# Designing a minibinder for a Cse2 family protein

The target is a CRISPR-associated protein of the Cse2 family, from Methylocystaceae.

Target sequence: MTQDSDHASAESFDRAGAAYLWWRDITGAEGGKTRGGRDRAALARLRRAAPQEAMTEEATLRLFRALRYRNPARLPRVATLATVLATIRKNNSKQKFARQIGRRNFSAEESAALKPARFRHLLDAGTDDELATAFRRAIAIVGDEANVRDVARCLLFFENEDVRRRLIFDYYAAGDDDAAQS

Starting binder: MSMSFEEFLKEFTKFWEEFMKAAEKVESPDDEFTEEDFREAMRRLRERGKGSEVYEEFGRKFERVMFED

This is the structural model for those sequences.
């Protein structure tokens, strides 16, 4: 099974997958190889850090390296990603993140876990602080369980118009007919 | 011993702004930014007298994590 063929896969390196592996290792989830107390302490600090503070964390720099980024211009967003992924306690690979927080059925927008006004605020985030806050809130609303790969893709490529359109599409339940197939 | 959150953000924001200007002048594409580009950016900061323990600690940590095998 090939990964999504968005702009990230044009480089042939799966950055969202690399973020998942980092999350798995730092949390110890899903067979990850945690470094014990060091990783637990780093995780605790990331959970309460603002993105700029997280830029100085070794765990964040290891994520930056794992993503095969080299230009430090990417570090603020990677720090944002680290602070957000740190709040995910369980991976949910069964659905895209925006689908999980969005409309439960096609006819009722108020059925969404994250209400539409909050979702629009998330889309309108203009700083990494705002983006981290919005994503952390959305993850908390769904019980700290989220699609780690999809969250990573959404954050790393948040400004990409195709990624933004997919977020909107998934949130407004354009794929409601998928719910009948399980 | 605790620096206030506000003081930390102010100092780190100043560092980051200067570092990004120094790095931008090296003009490397994202996938071609090298250890040499990083060292040049840090050298430029030092020549301008922009030094603090926070800046040097970050620089050493970044270099170690990014460029050590």
């Amino acid at each position: 099974m090939t990964q999504d063929s968005d702009h990230a896969s044009a480089e042939s390196f799966d950055r969202a997958g690399a973020a998942y592996l980092w999350w798995r290792d730092i949390t110890g989830a899903e067979g990850g190889k945690t470094r014990g107390g060091r990783d637990r302490a780093a995780l605790a600090r990331l959970r309460r850090a603002a993105p700029q503070e997280a830029m100085t964390e070794e765990a964040t720099l290891r994520l930056f390296r794992a993503l095969r980024y080299r230009n430090p211009a990417r570090l603020p967003r990677v720090a944002t990603l680290a602070t957000v992924l740190a709040t995910i306690r369980k991976n949910n690979s069964k659905q895209k993140f925006a689908r999980q927080i969005g409309r439960r059925n096609f006819s009722a927008e108020e059925s969404a876990a994250l209400k539409p006004a909050r979702f629009r605020h998330l889309l309108d985030a203009g700083t990494d602080d705002e983006l981290a806050t919005a994503f952390r809130r959305a993850i908390a609303i769904v019980g700290d369980e989220a699609n780690v790969r999809d969250v990573a893709r959404c954050l790393l490529f948040f400004e990409n118009e195709d990624v933004r359109r997919r977020l909107i599409f998934d949130y407004y339940a354009a794929g409601d007919d998928d719910a009948a197939q399980s | 011993m605790s620096m206030s959150f506000e003081e930390f953000l102010k100092e780190f924001t100043k560092f980051w702004e200067e570092f990004m200007k120094a790095a931008e002048k090296v003009e490397s594409p994202d996938d071609e930014f090298t250890e040499e580009d990083f060292r040049e950016a840090m050298r430029r900061l030092r020549e301008r007298g922009k030094g603090s323990e926070v800046y040097e600690e970050f620089g050493r940590k970044f270099e170690r994590v990014m460029f050590e095998d």

All structures and outcomes here are computed predictions, and none has been checked by experiment.

## The binder's loops and helices

Q: Binder loop residue S28 makes a backbone hydrogen bond to target N71. What is the predicted outcome of S28→A?

A: An improvement, and this variant becomes the running best. A28 only grazes target N71, but binder K25 gains a backbone hydrogen bond to it and binder D30 settles against target R70. The loop may simply seat better.

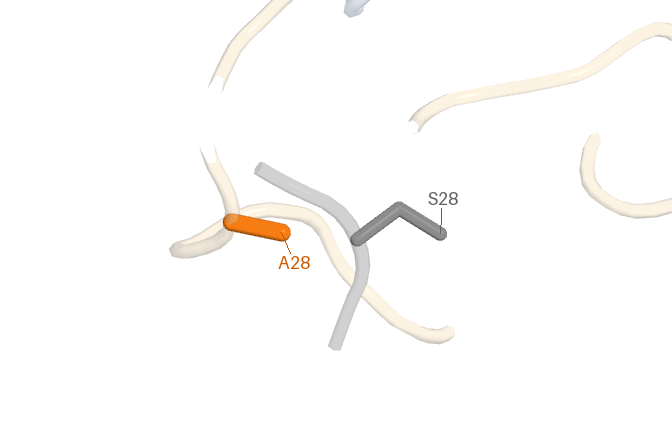
S28→A, with no target residue near enough to draw; close-ups show the old side chain gray, the new one orange and target residues blue. Throughout, dashed lines are the polar contacts of just the one model drawn; the description keeps to bonds found in a majority of the models.

Q: F62, in the binder's third helix, rests against target L61 and F64. Is F62→Y predicted to be enhancing, neutral or detrimental?

A: Strongly detrimental. The binder cannot be placed reliably, so no contacts explain the loss.

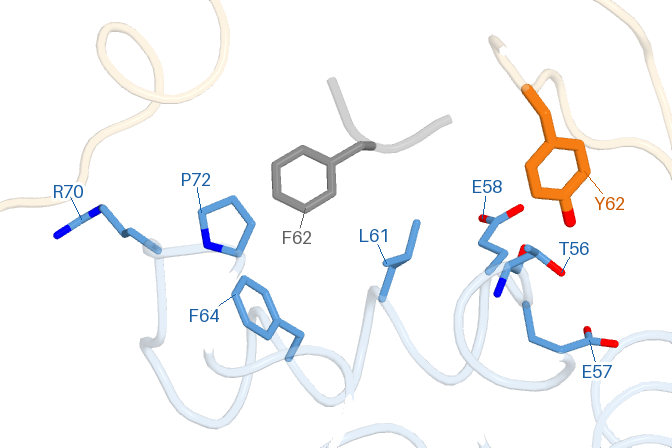
F62→Y, overlaid on the earlier pose, near target L61, F64, R70 and P72.

Q: Binder F8 touches target T56, F19 touches target P72, and D69 pairs with target R65. Binder K61 lies against target E58 and L61 and hydrogen-bonds to the T56 backbone. Could F8→Y, F19→L, K61→L and D69→E together boost binding?

A: No, predicted binding falls. The substituted helix positions keep their packing, and E69 pairs with target R62 while making a backbone hydrogen bond to R65. The bond to target T56 disappears, as does binder D30's packing against target R70, but no single substitution can be blamed.

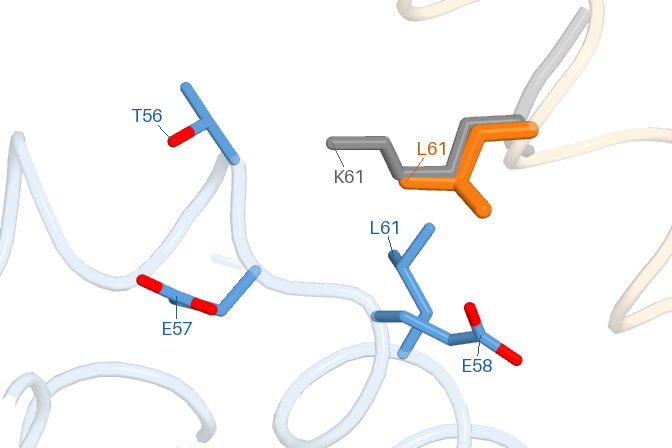
K61→L beside target T56, E57, E58 and L61.

Q: Would D69→E alone, at the binder's terminal salt bridge to target R65, leave binding unaffected?

A: Yes, predicted binding is essentially unchanged, and the running best keeps D69. The longer glutamate pairs with target R62 and makes a backbone hydrogen bond to R65, but approaches the target's acidic E58. Gains and costs may cancel.

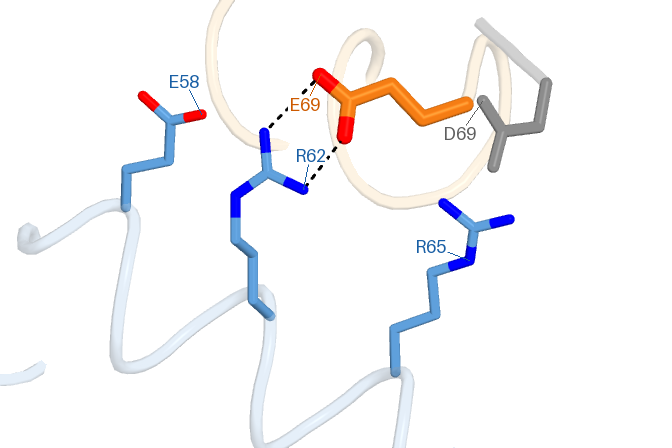
D69→E among target E58, R62 and R65.

Q: Binder D30 sits against target Y69 and R70 and hydrogen-bonds to the backbone of R70 and N71. After D30→E, does the binder attach better?

A: No, it is predicted to attach less well. E30 only brushes target N71 and R74, and binder K25 and V26 lose their backbone bonds to N71. The extra methylene probably spoils the close fit between the loops.

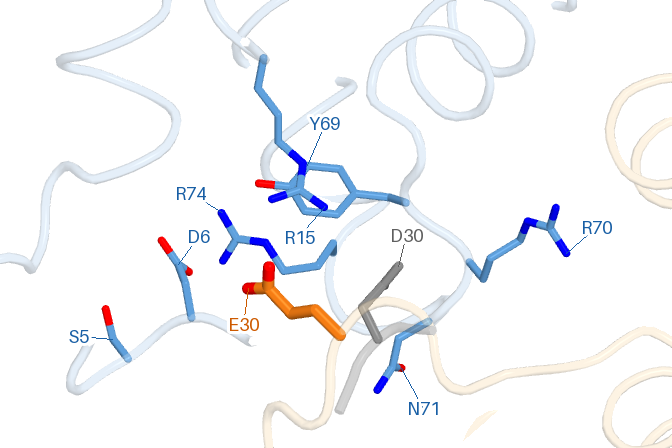
D30→E near target Y69, R70, N71 and R74.

Q: Binder E27 has no lasting contact, F33 covers target R70, N71 and P72, F62 meets target L61 and F64, and D69 pairs with target R65. Do E27→S, F33→W, F62→I and D69→L together help or hurt?

A: They hurt predicted binding badly. No dependable complex emerges, and the cause cannot be narrowed to one substitution.

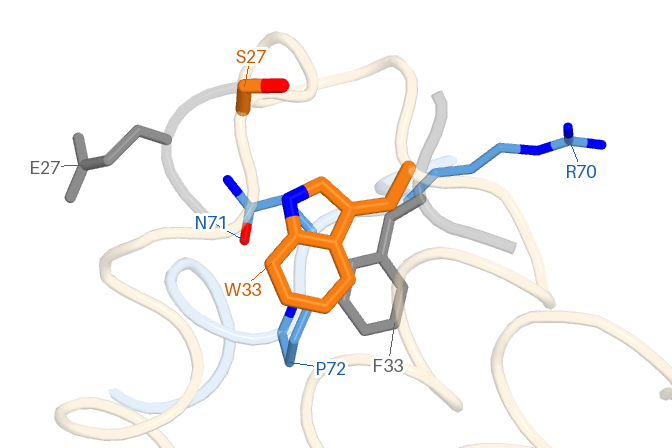
F33→W and E27→S with target R70, N71 and P72.

## Around the binder's first helix

Q: Binder W16 nestles among target M55, P72, L75 and P76, and V26 makes a backbone bond to target N71. Binder R64 pairs with target E58, and M66 touches target F64 and R65. What follows from W16→M, V26→D, R64→K and M66→F?

A: A large reduction in predicted binding. The binder's placement becomes uncertain. Removing the broad tryptophan ring is a plausible cause, though it is not isolated here.

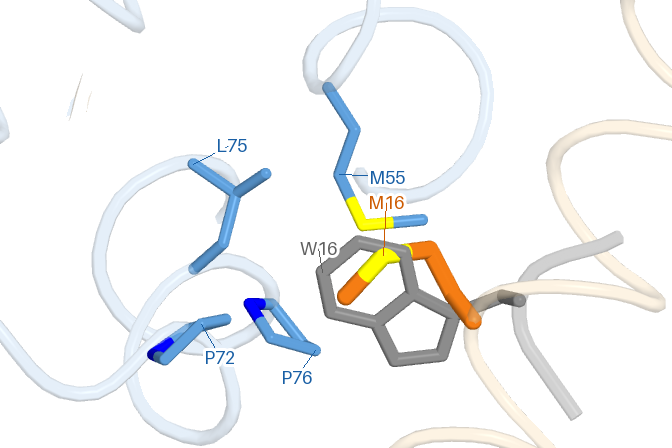
W16→M among target M55, P72, L75 and P76.

Q: Binder F8 touches target T56, W16 covers that same hydrophobic patch, E35 has no regular partner, and M66 meets target F64 and R65. Is combining F8→Y, W16→F, E35→L and M66→V enhancing, neutral or detrimental?

A: Strongly detrimental in the prediction. Without a trustworthy bound arrangement, contacts cannot say why.

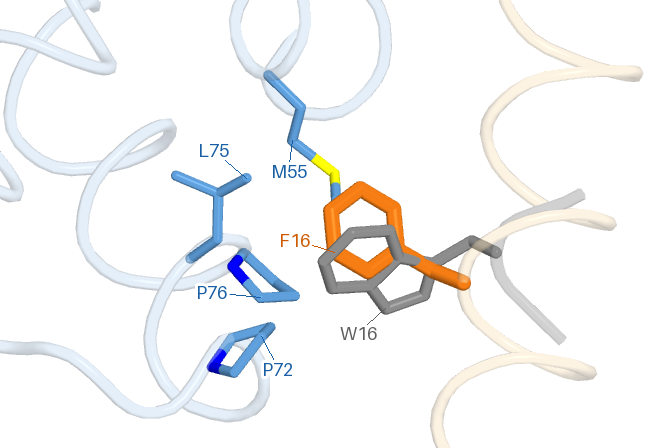
W16→F, overlaid on the earlier pose, with target M55, P72, L75 and P76.

Q: Binder F5 touches target E53, W16 and F58 both reach target L75, and V26 bonds to target N71. Could F5→I, W16→M, V26→Q and F58→L boost binding?

A: No, predicted binding drops sharply. The binder finds no convincing position, perhaps because three aromatic side chains shrink at once.

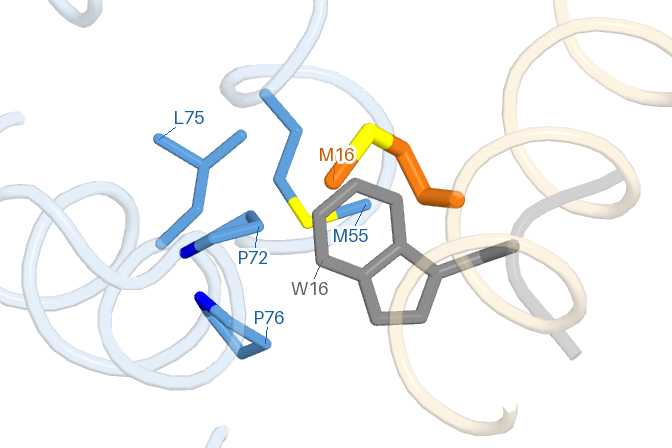
W16→M beside target M55, P72, L75 and P76.

Q: Would W16→F alone, facing target M55, P72, L75 and P76, leave binding unaffected?

A: No, modelled binding falls steeply. Phenylalanine touches the same residues, yet binder K25 and V26 lose their bonds to target N71, and binder D30 loses its bond to the target's R70 backbone. Tryptophan's bulk may help hold the binder where its loop can engage.

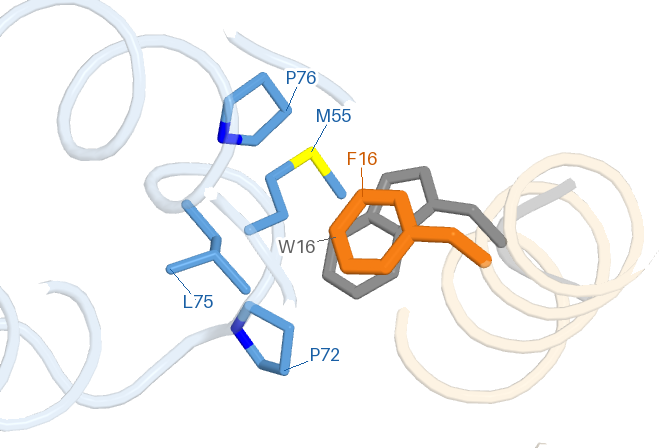
W16→F against target M55, P72, L75 and P76.

Q: Binder F5 lies against target E53. After F5→R, does the binder attach better?

A: Yes, it is predicted to, and F5→R joins S28→A in the running best. R5 forms a salt bridge with target E53. A positive side chain likely suits this acidic neighbor better than a nonpolar ring does.

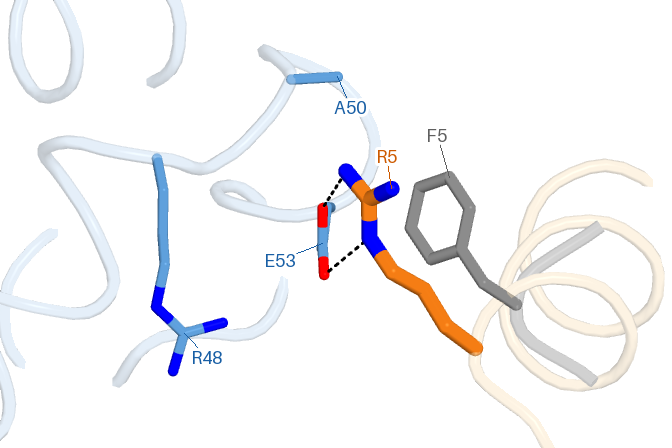
F5→R near target R48, A50 and E53.

## The binder's tail and the helical faces

Q: Binder D69 still pairs with target R65. With R5 in place, does D69→E help or hurt?

A: Neither, by prediction, so it is not kept. E69 forms salt bridges with both target R62 and R65, plus a backbone bond to R65. Extra ion pairs at a chain end may be worth little because water competes for them.

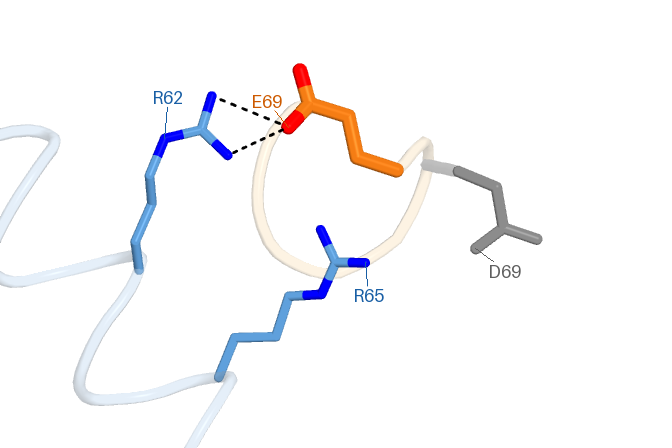
D69→E with target R62 and R65.

Q: Binder L9 touches target E53, K61 meets target T56, E58 and L61, F62 meets target L61 and F64, and D69 pairs with target R65. What is the outcome of L9→M, K61→L, F62→Y and D69→E together?

A: A predicted improvement, and all four enter the running best. M9 reaches target Q52 as well as E53, binder L61 and Y62 preserve the packing, and E69 pairs with target R62 and R65. Binder D31 gains a backbone bond to target R70.

No one substitution earns the credit. F62→Y was very damaging alone in an earlier design, so its effect appears to depend on the surrounding sequence.

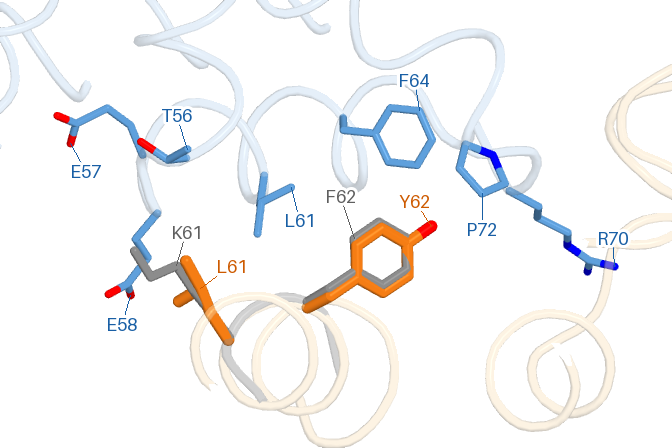
K61→L and F62→Y near target T56, E58, L61 and F64.

Q: Binder A23, in the loop after the first helix, makes no consistent target contact. Is A23→V enhancing, neutral or detrimental?

A: Detrimental to predicted binding. V23 reaches target P72, but binder K25 and V26 let go of target N71, and binder D30 leaves target Y69. The added bulk may displace the loop.

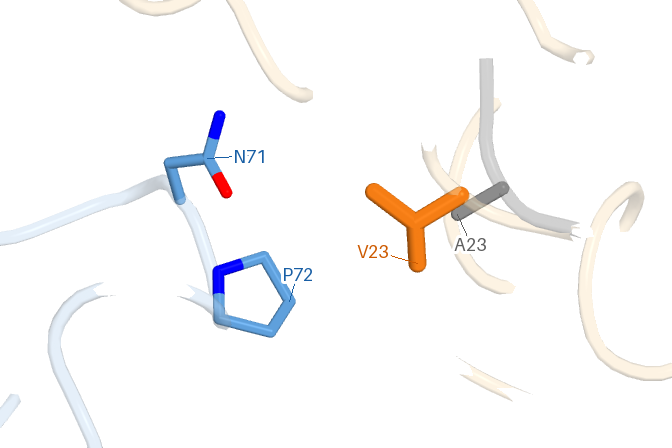
A23→V beside target N71 and P72.

Q: Binder M66 leans on target F64 and R65. Could M66→V boost binding?

A: No, predicted binding stays level, and M66 remains. V66 still touches target F64 and makes a backbone bond to R65. Binder Y62 gains a hydrogen bond to the target's R70 backbone while binder D31 loses its bond to that residue, suggesting an even trade.

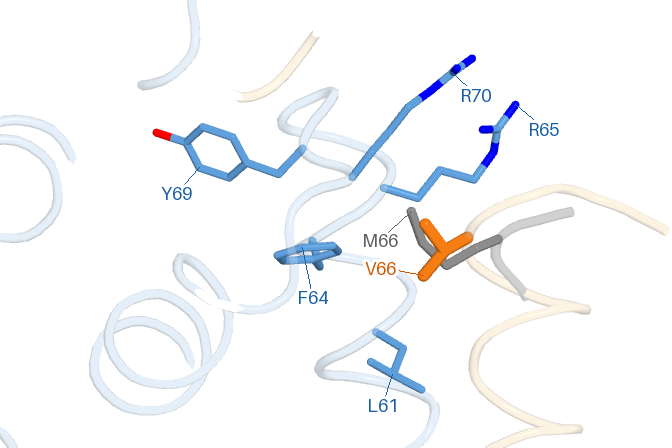
M66→V near target L61, F64, R65 and R70.

## The binder's second helix and the region of target P72

Q: E35, in the binder's second helix, has no stable target contact. Would E35→L leave binding unaffected?

A: No, predicted binding drops. L35 finds no steady partner either, but binder K25 loses its bond to target N71 and binder D30 loses its hold on target R70. The effect is probably indirect.

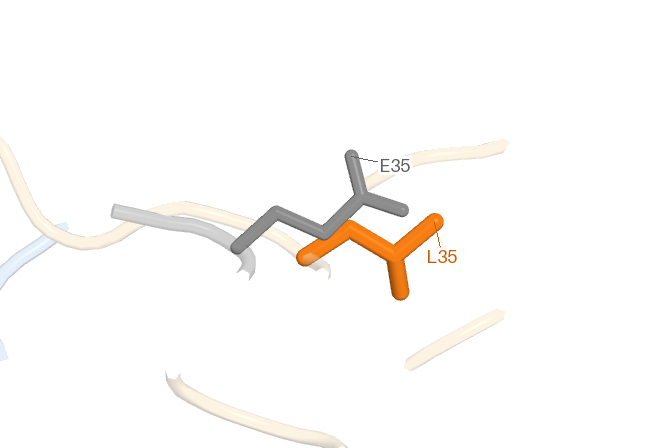
E35→L, with no target residue close enough to show.

Q: Binder F19, in the first helix, rests on target P72. After F19→Y, does the binder attach better?

A: No, it is predicted to attach far less well. Y19 still touches target P72, now joined by binder F38 and Y62, while binder D30 and D31 lose contacts with target R70. Accommodating the hydroxyl may rearrange the packing.

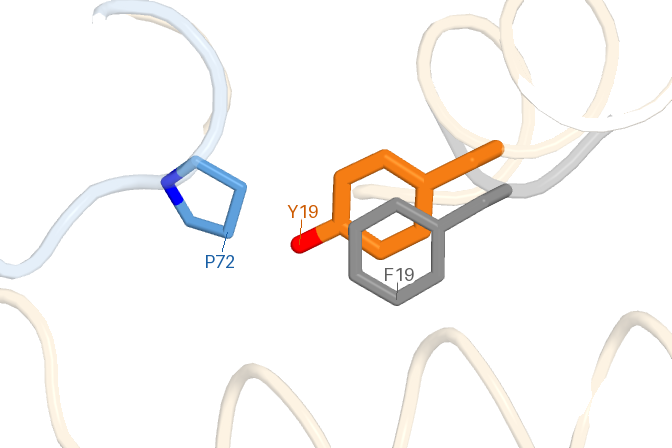
F19→Y against target P72.

Q: Binder D37, in the second helix, has no persistent target contact. Does D37→Q help or hurt?

A: It hurts predicted binding greatly. Q37 gains no steady contact, binder K25 and V26 lose their bonds to target N71, and binder D30 leaves target Y69. Aspartate may support the loop from within the binder, though the contacts do not explain so large a loss.

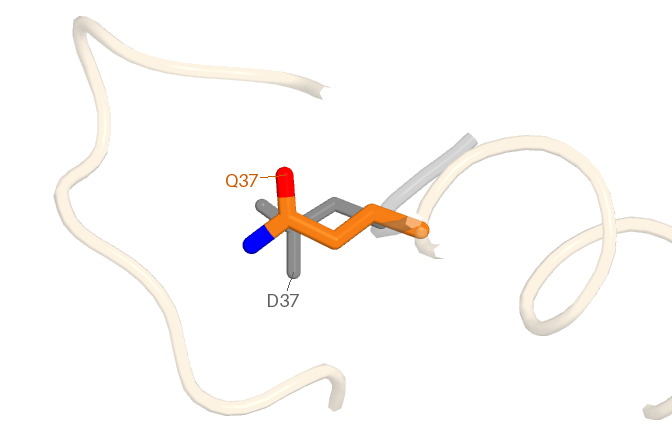
D37→Q, with no target residue within drawing range.

## The whole interface

The best design carries F5→R, L9→M, S28→A, K61→L, F62→Y and D69→E. It is predicted to bind far better than the starting binder, with a confidently modelled interface.

Final binder: MSMSREEFMKEFTKFWEEFMKAAEKVEAPDDEFTEEDFREAMRRLRERGKGSEVYEEFGRLYERVMFEE

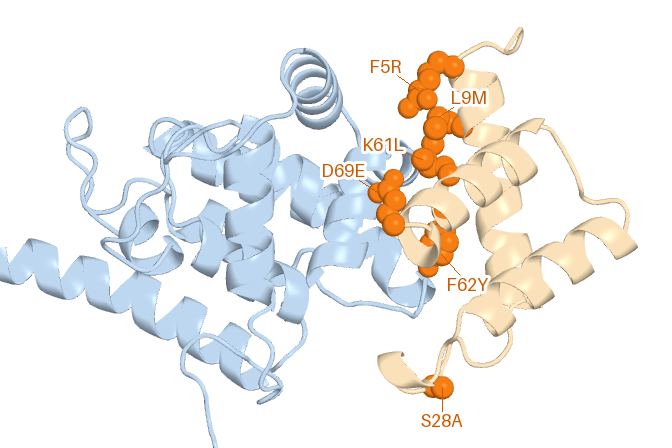
The final complex, with the target pale blue, the binder pale orange and side chains changed from the start as orange spheres.

The predictions favor a hydrophobic first helix, with tryptophan at binder position 16 against target M55, P72, L75 and P76, and phenylalanine at 19 against target P72. Binder F8 and F12 cover target T56, though neither is tested alone. At the edge, arginine at binder position 5 complements target E53.

They also favor a loop that hydrogen-bonds closely to target R70 and N71, with alanine at binder positions 23 and 28 and the short aspartate at 30. The third helix offers largely nonpolar side chains to target L61 and F64, with methionine or valine acceptable at 66. Binder R64 pairs with target E58, and either acidic residue at binder position 69 suits the nearby target arginines.

The predictions argue against shrinking binder W16, adding a hydroxyl to F19, enlarging A23 or lengthening D30. They also favor keeping the binder's acidic E35 and D37, although neither steadily touches the target. Tyrosine at binder position 62 succeeds only alongside other substitutions and should not be assumed to transfer alone.